# Mutations in a Minibinder Against Ribosomal Protein L7ae

The target was the 50S ribosomal protein L7ae from Tumebacillus.

Target sequence: MNDGRIYNLLGLAMRAGALTAGNDACMSSVRSGKAALAVIASDTGGNAKKKYADKCKHYGVPLVELGTKDSLGHAVGKAQNAILVLTDRGFAHRILQLTGENIGGEAH

Starting binder sequence: SDEELDDLAWELYAVEYARSRAARRFQDFLQNGAPEVSAEEARRRVRDYLRDQRQFRRELRDVLRRIEEALERSQ

Backbone model:
């Protein structure tokens, strides 16, 4: 059942206006300092993962890998979506907390 | 259990926070955005807001019910 809680928070964040979807909008949020957390689908291509990992590290944005393009897409009302950005620190903090519980290790 | 109640308390807080944030964004739209868009777009924004507010209310009722049930179990 691992993360109905995380997907619920993503849906809440979307309806609260605290979630950005799509490659260009997410990258802009990371560069501008608006991004509190980036979420990338596990089945995203390696080049895209490296791009976001490098940019998030450079701009000090936490990045988590979870779900699939399908599951992240459903959370935002799309068929698929590879990348999401939380622009609210409260949602970001709770999601990071939950990812740490599920992995059993430290969040990155 | 205490862990169950803690998770439910976080869920309640998250729903209320999301609802409040959506309301503030809609208020800002009414004050600053609505004059800048077509009447059709403004009506769409109102319908979307109302739909989302109804969903928040259902979610609030559900989490409150679950909290009450958990409290009754703990007496």
């Amino acid at each position: 059942m691992n993360d109905g809680r995380i997907y619920n928070l993503l849906g809440l964040a979307m309806r609260a206006g605290a979630l950005t979807a799509g490659n260009d909008a997410c990258m802009s949020s990371v560069r501008s300092g608006k991004a509190a957390l980036a979420v990338i689908a596990s089945d995203t291509g390696g080049n895209a993962k490296k791009k976001y990992a490098d940019k998030c590290k450079h701009y000090g944005v936490p990045l988590v890998e979870l779900g699939t393009k399908d599951s992240l897409g459903h959370a935002v009302g799309k068929a698929q979506n590879a990348i999401l950005v939380l622009t609210d620190r409260g949602f970001a903090h709770r999601i990071l907390q939950l990812t740490g519980e599920n992995i059993g290790g430290e969040a990155h | 259990s205490d862990e169950e109640l803690d998770d439910l308390a976080w869920e309640l807080y998250a729903v209320e926070y999301a609802r409040s944030r959506a309301a503030r964004r809609f208020q800002d739209f009414l004050q600053n955005g609505a004059p800048e868009v077509s009447a059709e777009e403004a009506r769409r924004r109102v319908r979307d807001y109302l739909r989302d507010q109804r969903q928040f209310r259902r979610e609030l009722r559900d989490v409150l019910r679950r909290i009450e049930e958990a409290l009754e179990r703990s007496q």

All structures were computed models of target and binder, and all binding outcomes were predictions drawn from them, not measurements.

## Step 1: R21H

For the R21H variant, the interface was predicted to bind about as well as that of the starting design. In the binder's first helix, R21 had lain against target A16 and A18, hydrogen-bonded to the A16 backbone and formed a salt bridge with target D88. Histidine only grazed target A16 and G17.

The binder shifted, and its V15 and Y17 lost contacts, while its E3 reached target R5 and its D6 paired with target R5 and R94. These gains may have offset the losses. The starting design remained the baseline.

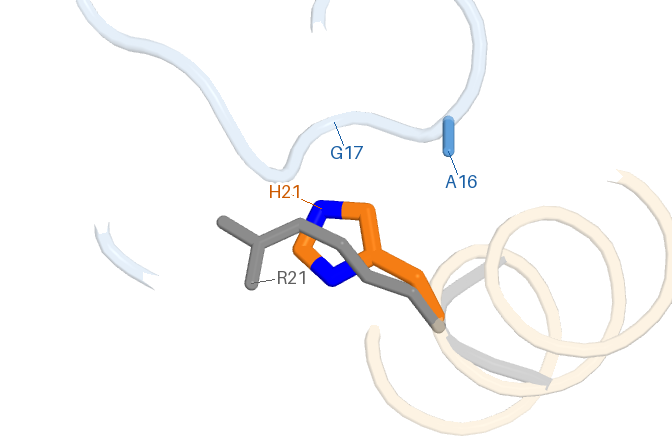
R21H near target A16 and G17, with the old binder overlaid on the new pose, the old side chain gray, the new one orange and target residues blue. Only one of the repeated predictions is pictured each time, with dashes for its possible hydrogen bonds; a bond that most other predictions lack is treated as absent in the text.

## Step 2: A22Y/E59D

One would expect the A22Y/E59D variant to bind more weakly than the baseline. Binder A22 had lightly touched target R15 and A16, and E59, in the second helix, had formed a salt bridge with R15. The variant could not be placed reliably on the target. Tyrosine may have been too bulky, or aspartate too short, but the two effects could not be separated. Neither mutation was kept.

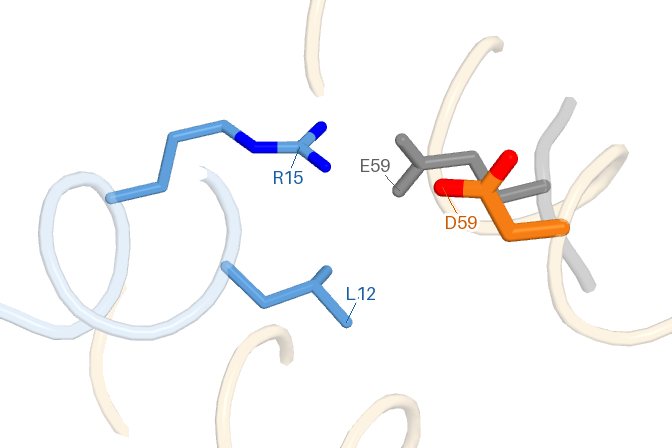
The E59D mutation with target L12 and R15.

## Step 3: D48R/L50I

D48R/L50I in the binder was expected to raise affinity for the target. Both positions lay in the second helix, and neither made a lasting target contact before or after, so the contacts did not explain the gain. An indirect effect of charge or helix packing was possible, though neither mutation could be credited alone. The pair entered the baseline.

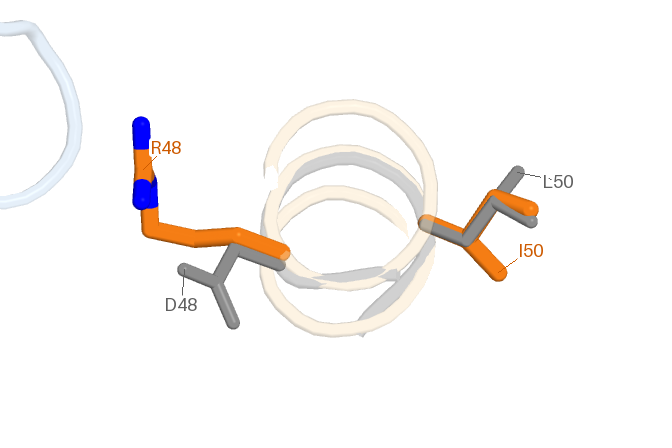
D48R/L50I, with no target residue close enough to be drawn.

## Step 4: A18E/A22G

A18E/A22G left predicted binding essentially unchanged. Binder A18 had rested on target L12, whereas glutamate lay against target A16, and glycine gave up the light contacts of binder A22. The binder also adopted a different pose, so the result did not show that the original arrangement could accommodate either mutation. The baseline stayed as it was.

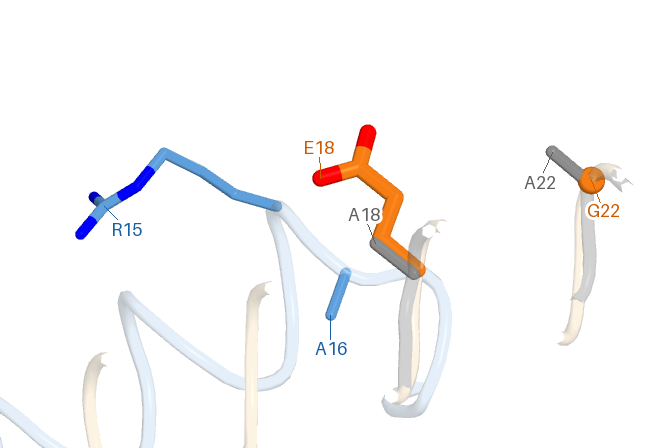
A18E/A22G near target R15 and A16, with the old binder overlaid on the new pose.

## Step 5: Q55E

For the Q55E variant, the modeled interface bound less well. Binder Q55, in the second helix, had leaned against target R15, and glutamate turned this contact into a salt bridge. Binder E59 already paired with that arginine, so another carboxylate may have added too little to repay the cost of shedding its water. The mutation was set aside.

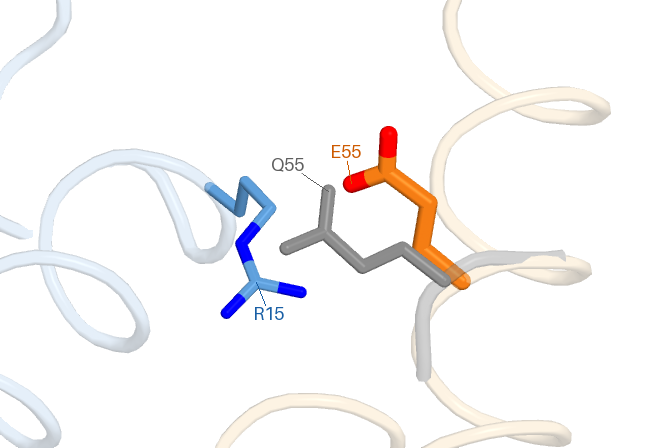
Q55E beside target R15.

## Step 6: Y13A

One would expect the Y13A variant to bind more tightly than the baseline. Neither tyrosine nor alanine at this first-helix position touched the target consistently, leaving no contact to account for the improvement. Alanine favors helix formation and may have steadied the helix that carried much of the interface. Y13A joined D48R/L50I in the baseline.

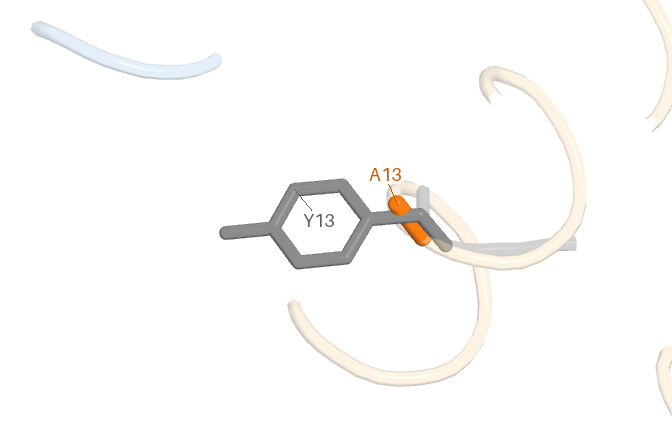
Y13A, with no target residue near enough to be shown.

## Step 7: A22S

A22S in the binder was expected to lower affinity sharply. Alanine had made only marginal contact with target R15 and A16, yet with serine the model found no dependable binding arrangement. Serine is more polar and less favorable in a helix, and either property might have mattered. Even a lightly engaged position could thus be sensitive to a small change. Alanine was retained.

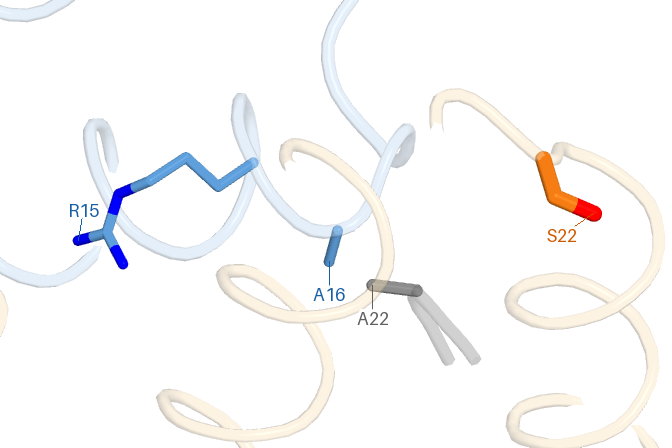
A22S near target R15 and A16, with the variant overlaid on the earlier design's pose.

## Step 8: Q55D

Q55D weakened predicted binding. Where binder Q55 had rested against target R15, the shorter aspartate scarcely reached it. Both acidic replacements had now fared worse, one with a salt bridge and one without, which suggested that this baseline preferred a neutral side chain here despite the nearby positive charge. Glutamine stayed.

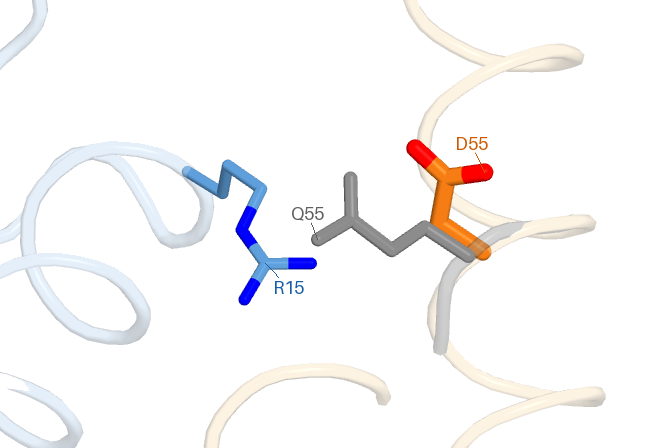
Q55D beside target R15.

## Step 9: D52P

For the D52P variant, the interface was predicted to bind less well. Binder D52 had lain against target R15, whereas proline held no lasting contact. Proline also lacks a backbone amide hydrogen and may have distorted the second helix.

The pose shifted. Binder D6 gained salt bridges with target R5 and R94, and binder W10 reached target L9. However, binder V15 and A18 left target L12, and binder Y17 lost its hydrogen bond to target D88. The mutation was not carried forward.

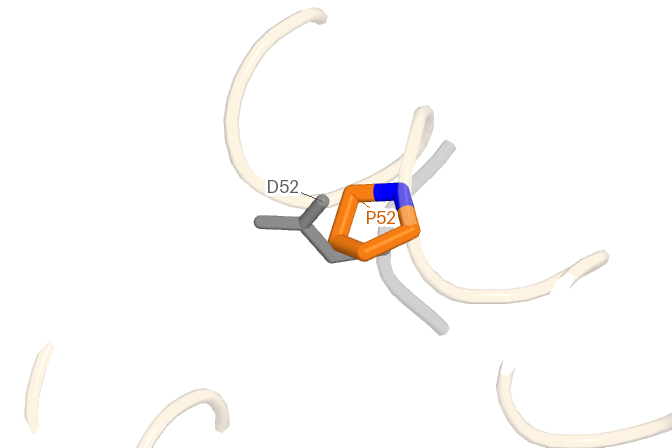
D52P, with the old binder overlaid on the new pose and no target residue close enough to be drawn.

## Step 10: F56D

One would expect the F56D variant to bind far more weakly than the baseline. The ring of binder F56, in the second helix, had covered target L12 and R15. With aspartate, no trustworthy pose emerged. A small charged group was probably a poor substitute for an aromatic surface against leucine, even with an arginine close by. Phenylalanine was kept.

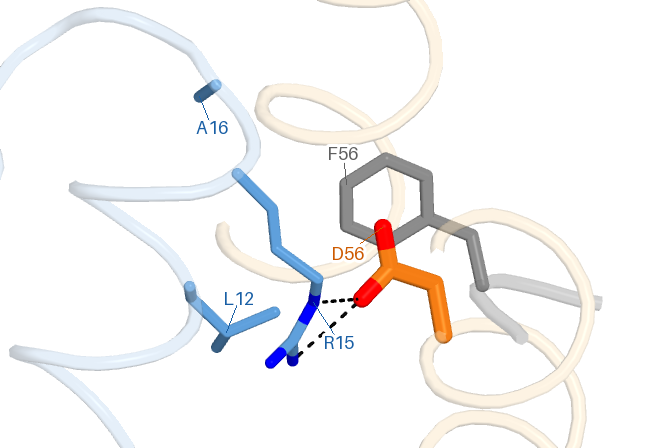
F56D with target L12, R15 and A16.

## Step 11: D52E

D52E in the binder was expected to reduce affinity. The mutation preserved the charge and added a methylene group, but the close contact with target R15 dwindled to a glancing one. Proline had also lost this contact, suggesting that aspartate fitted this pose better than either replacement. The baseline kept D52.

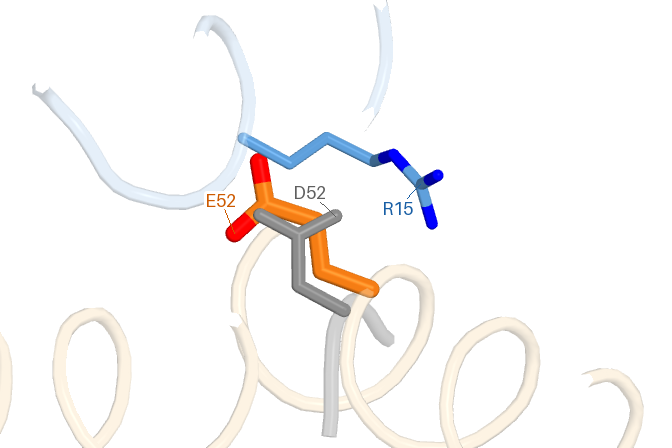
D52E beside target R15.

## Step 12: E59V

E59V greatly weakened predicted binding. The salt bridge from binder E59 to target R15 disappeared, and valine made no sustained contact in its place. Short and uncharged, it could neither reach nor complement the arginine, which probably explained the loss. Glutamate was retained.

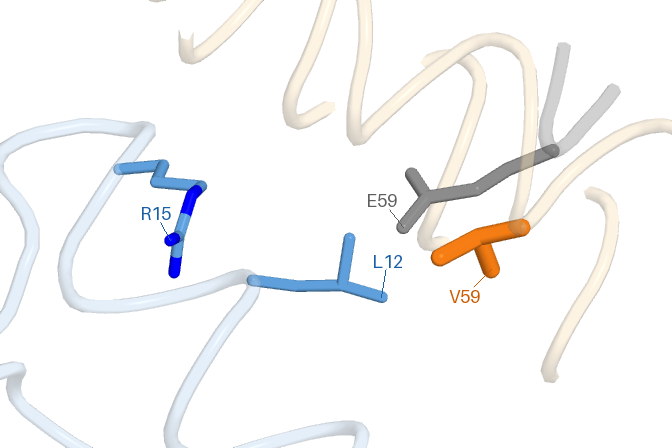
E59V with target L12 and R15.

## Step 13: F56Y

For the F56Y variant, the modeled interface bound much less well. Tyrosine preserved the contacts of binder F56 with target L12 and R15 and added a hydrogen bond to the backbone of target A16, so the contacts alone did not explain the decline. Burying the hydroxyl may have cost more than the bond returned. Together with F56D, this pointed to a preference for a nonpolar side chain, and F56 stayed.

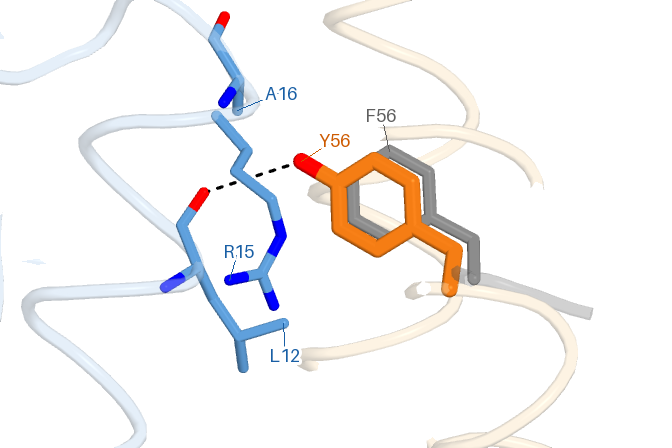
F56Y with target L12, R15 and A16.

## Step 14: E59N

One would expect the E59N variant to bind much more weakly than the baseline. Asparagine lost the salt bridge to target R15 and found no stable partner, and the binder settled into a different pose. A polar amide had served no better than valine, implying that binder position 59 needed the charge of glutamate and perhaps its reach. The baseline was unchanged.

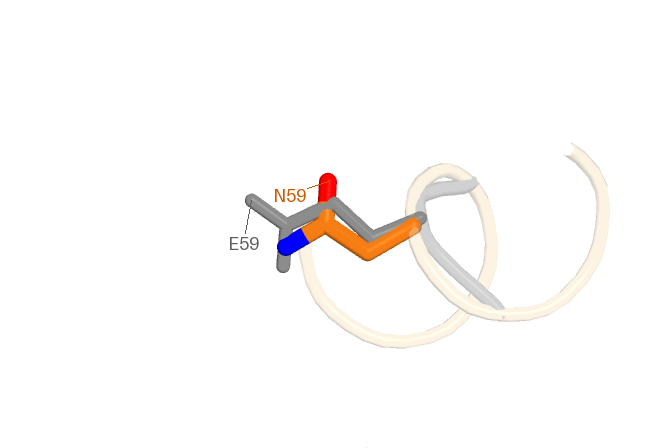
E59N, with the old binder overlaid on the new pose and no target residue near enough to be shown.

## Step 15: W10A/Q55E

W10A/Q55E in the binder was expected to leave affinity roughly intact. W10, in the first helix, had rested on target R94, which alanine only brushed, while E55 again formed a salt bridge with target R15. Q55E alone had been unfavorable, so W10A might have compensated for it. That comparison predated Y13A, however, and W10A was never tested by itself. Neither mutation was adopted.

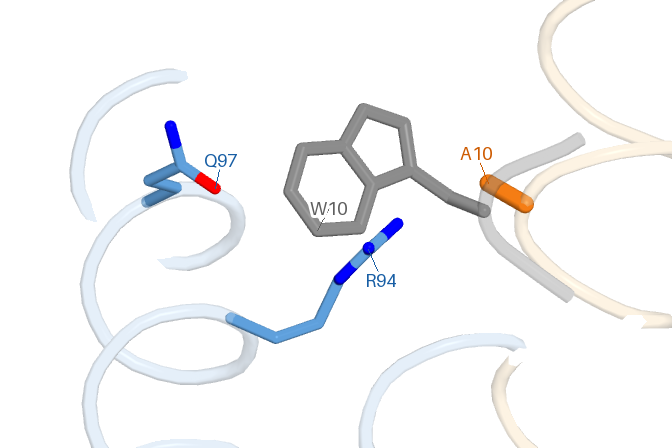
The W10A mutation with target R94 and Q97.

## Step 16: V15L

V15L markedly weakened predicted binding. Both valine and leucine at this first-helix position lay against target L12, so no lost contact accounted for the result. The longer leucine may have crowded a snug site, where shape mattered as much as hydrophobicity. Valine remained in the baseline.

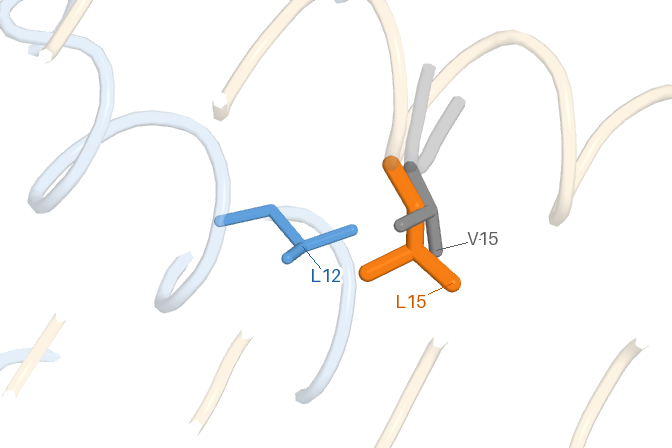
V15L against target L12.

## Step 17: D7R

For the D7R variant, the interface was predicted to bind about as well as before. Binder D7, early in the first helix, had formed salt bridges with target R5 and R94. Arginine made no lasting contact, while binder Y17 gained one with target G90. Tolerance of a charge reversal suggested that these salt bridges contributed little, unlike that of binder E59, although the new contact may have masked a loss. D7 was kept.

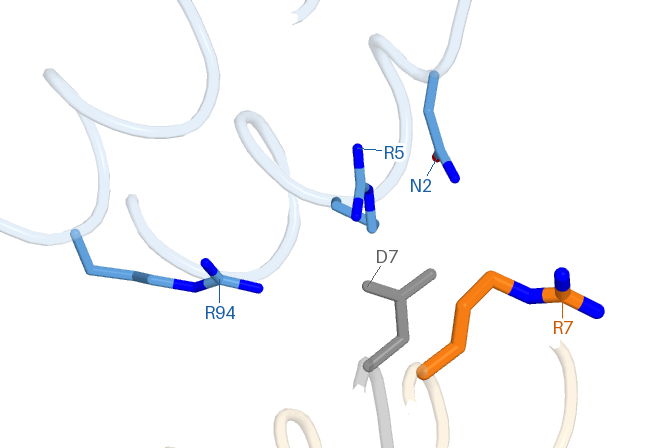
D7R with target N2, R5 and R94.

## Step 18: R21V

One would expect the R21V variant to bind far more tightly than the baseline. Valine gave up the arginine's hydrogen bond to the target A16 backbone, its contact with target A18 and its salt bridge with target D88. Instead it nestled against target A16, D88 and F91. Histidine had shed the same polar bonds with little net effect, so the gain plausibly came from fitting a compact hydrocarbon group against the target's alanine and phenylalanine.

The rest of the interface also adjusted. Binder D6 paired with target R5, binder W10 moved from target R94 to R5 and N8, and binder D52 and Q55 released target R15. R21V was carried forward.

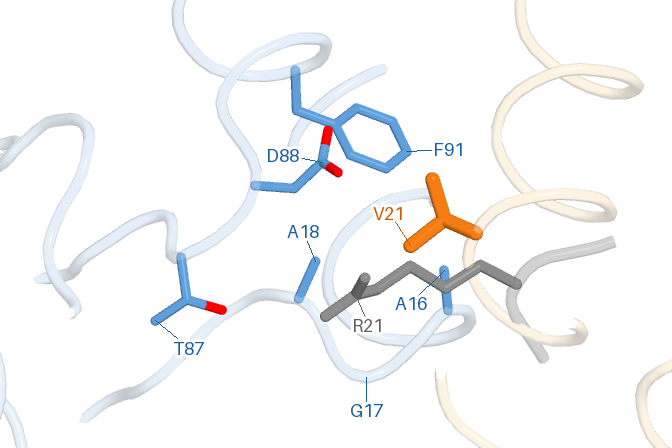
R21V with target A16, G17, A18, T87, D88 and F91.

## The final design

The best design combined Y13A, R21V, D48R and L50I. It was predicted to bind far better than the starting design, and its interface was modeled with confidence.

Final binder sequence: SDEELDDLAWELAAVEYARSVAARRFQDFLQNGAPEVSAEEARRRVRRYIRDQRQFRRELRDVLRRIEEALERSQ

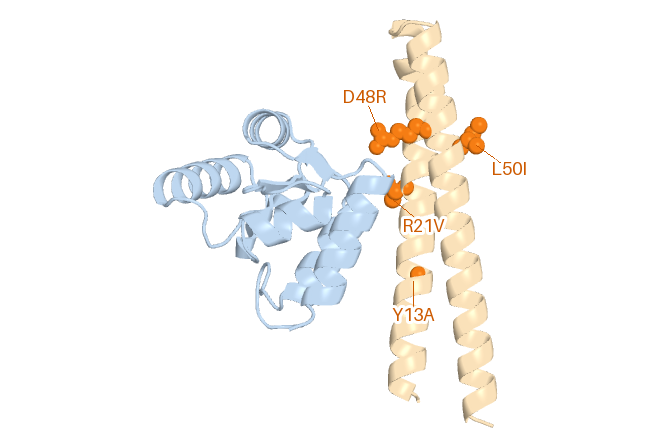
The whole final complex, with the target pale blue, the binder pale orange and side chains that differ from the start shown as orange spheres.

## What the target wanted from a binder

The predictions favored closely fitted nonpolar side chains along the binder's first helix: V15 and A18 on target L12, V21 against target A16, D88 and F91, and A22 on target A16. Binder Y17 lay over target D88, G90 and F91, hydrogen-bonding to D88 and the G90 backbone, while binder R25 bonded to the backbone of target G17. Neither Y17 nor R25 was mutated, so their importance remained untested. Binder D6, D7 and W10 gathered around target R5, although D7 and possibly W10 had appeared replaceable in an earlier baseline.

From the second helix, the predictions favored a nonpolar aromatic ring at position 56 and a glutamate at position 59, both engaging target R15. They also favored keeping D52 and Q55, though these were tested before R21V drew them out of contact.

The changes to avoid were a larger side chain at binder position 15, serine at 22, proline or glutamate at 52, an acid on its own at 55, polar groups at 56 and loss of the charge at 59. An added salt bridge or hydrogen bond did not ensure better predicted binding, and the largest gain came from exchanging such bonds for a compact nonpolar fit.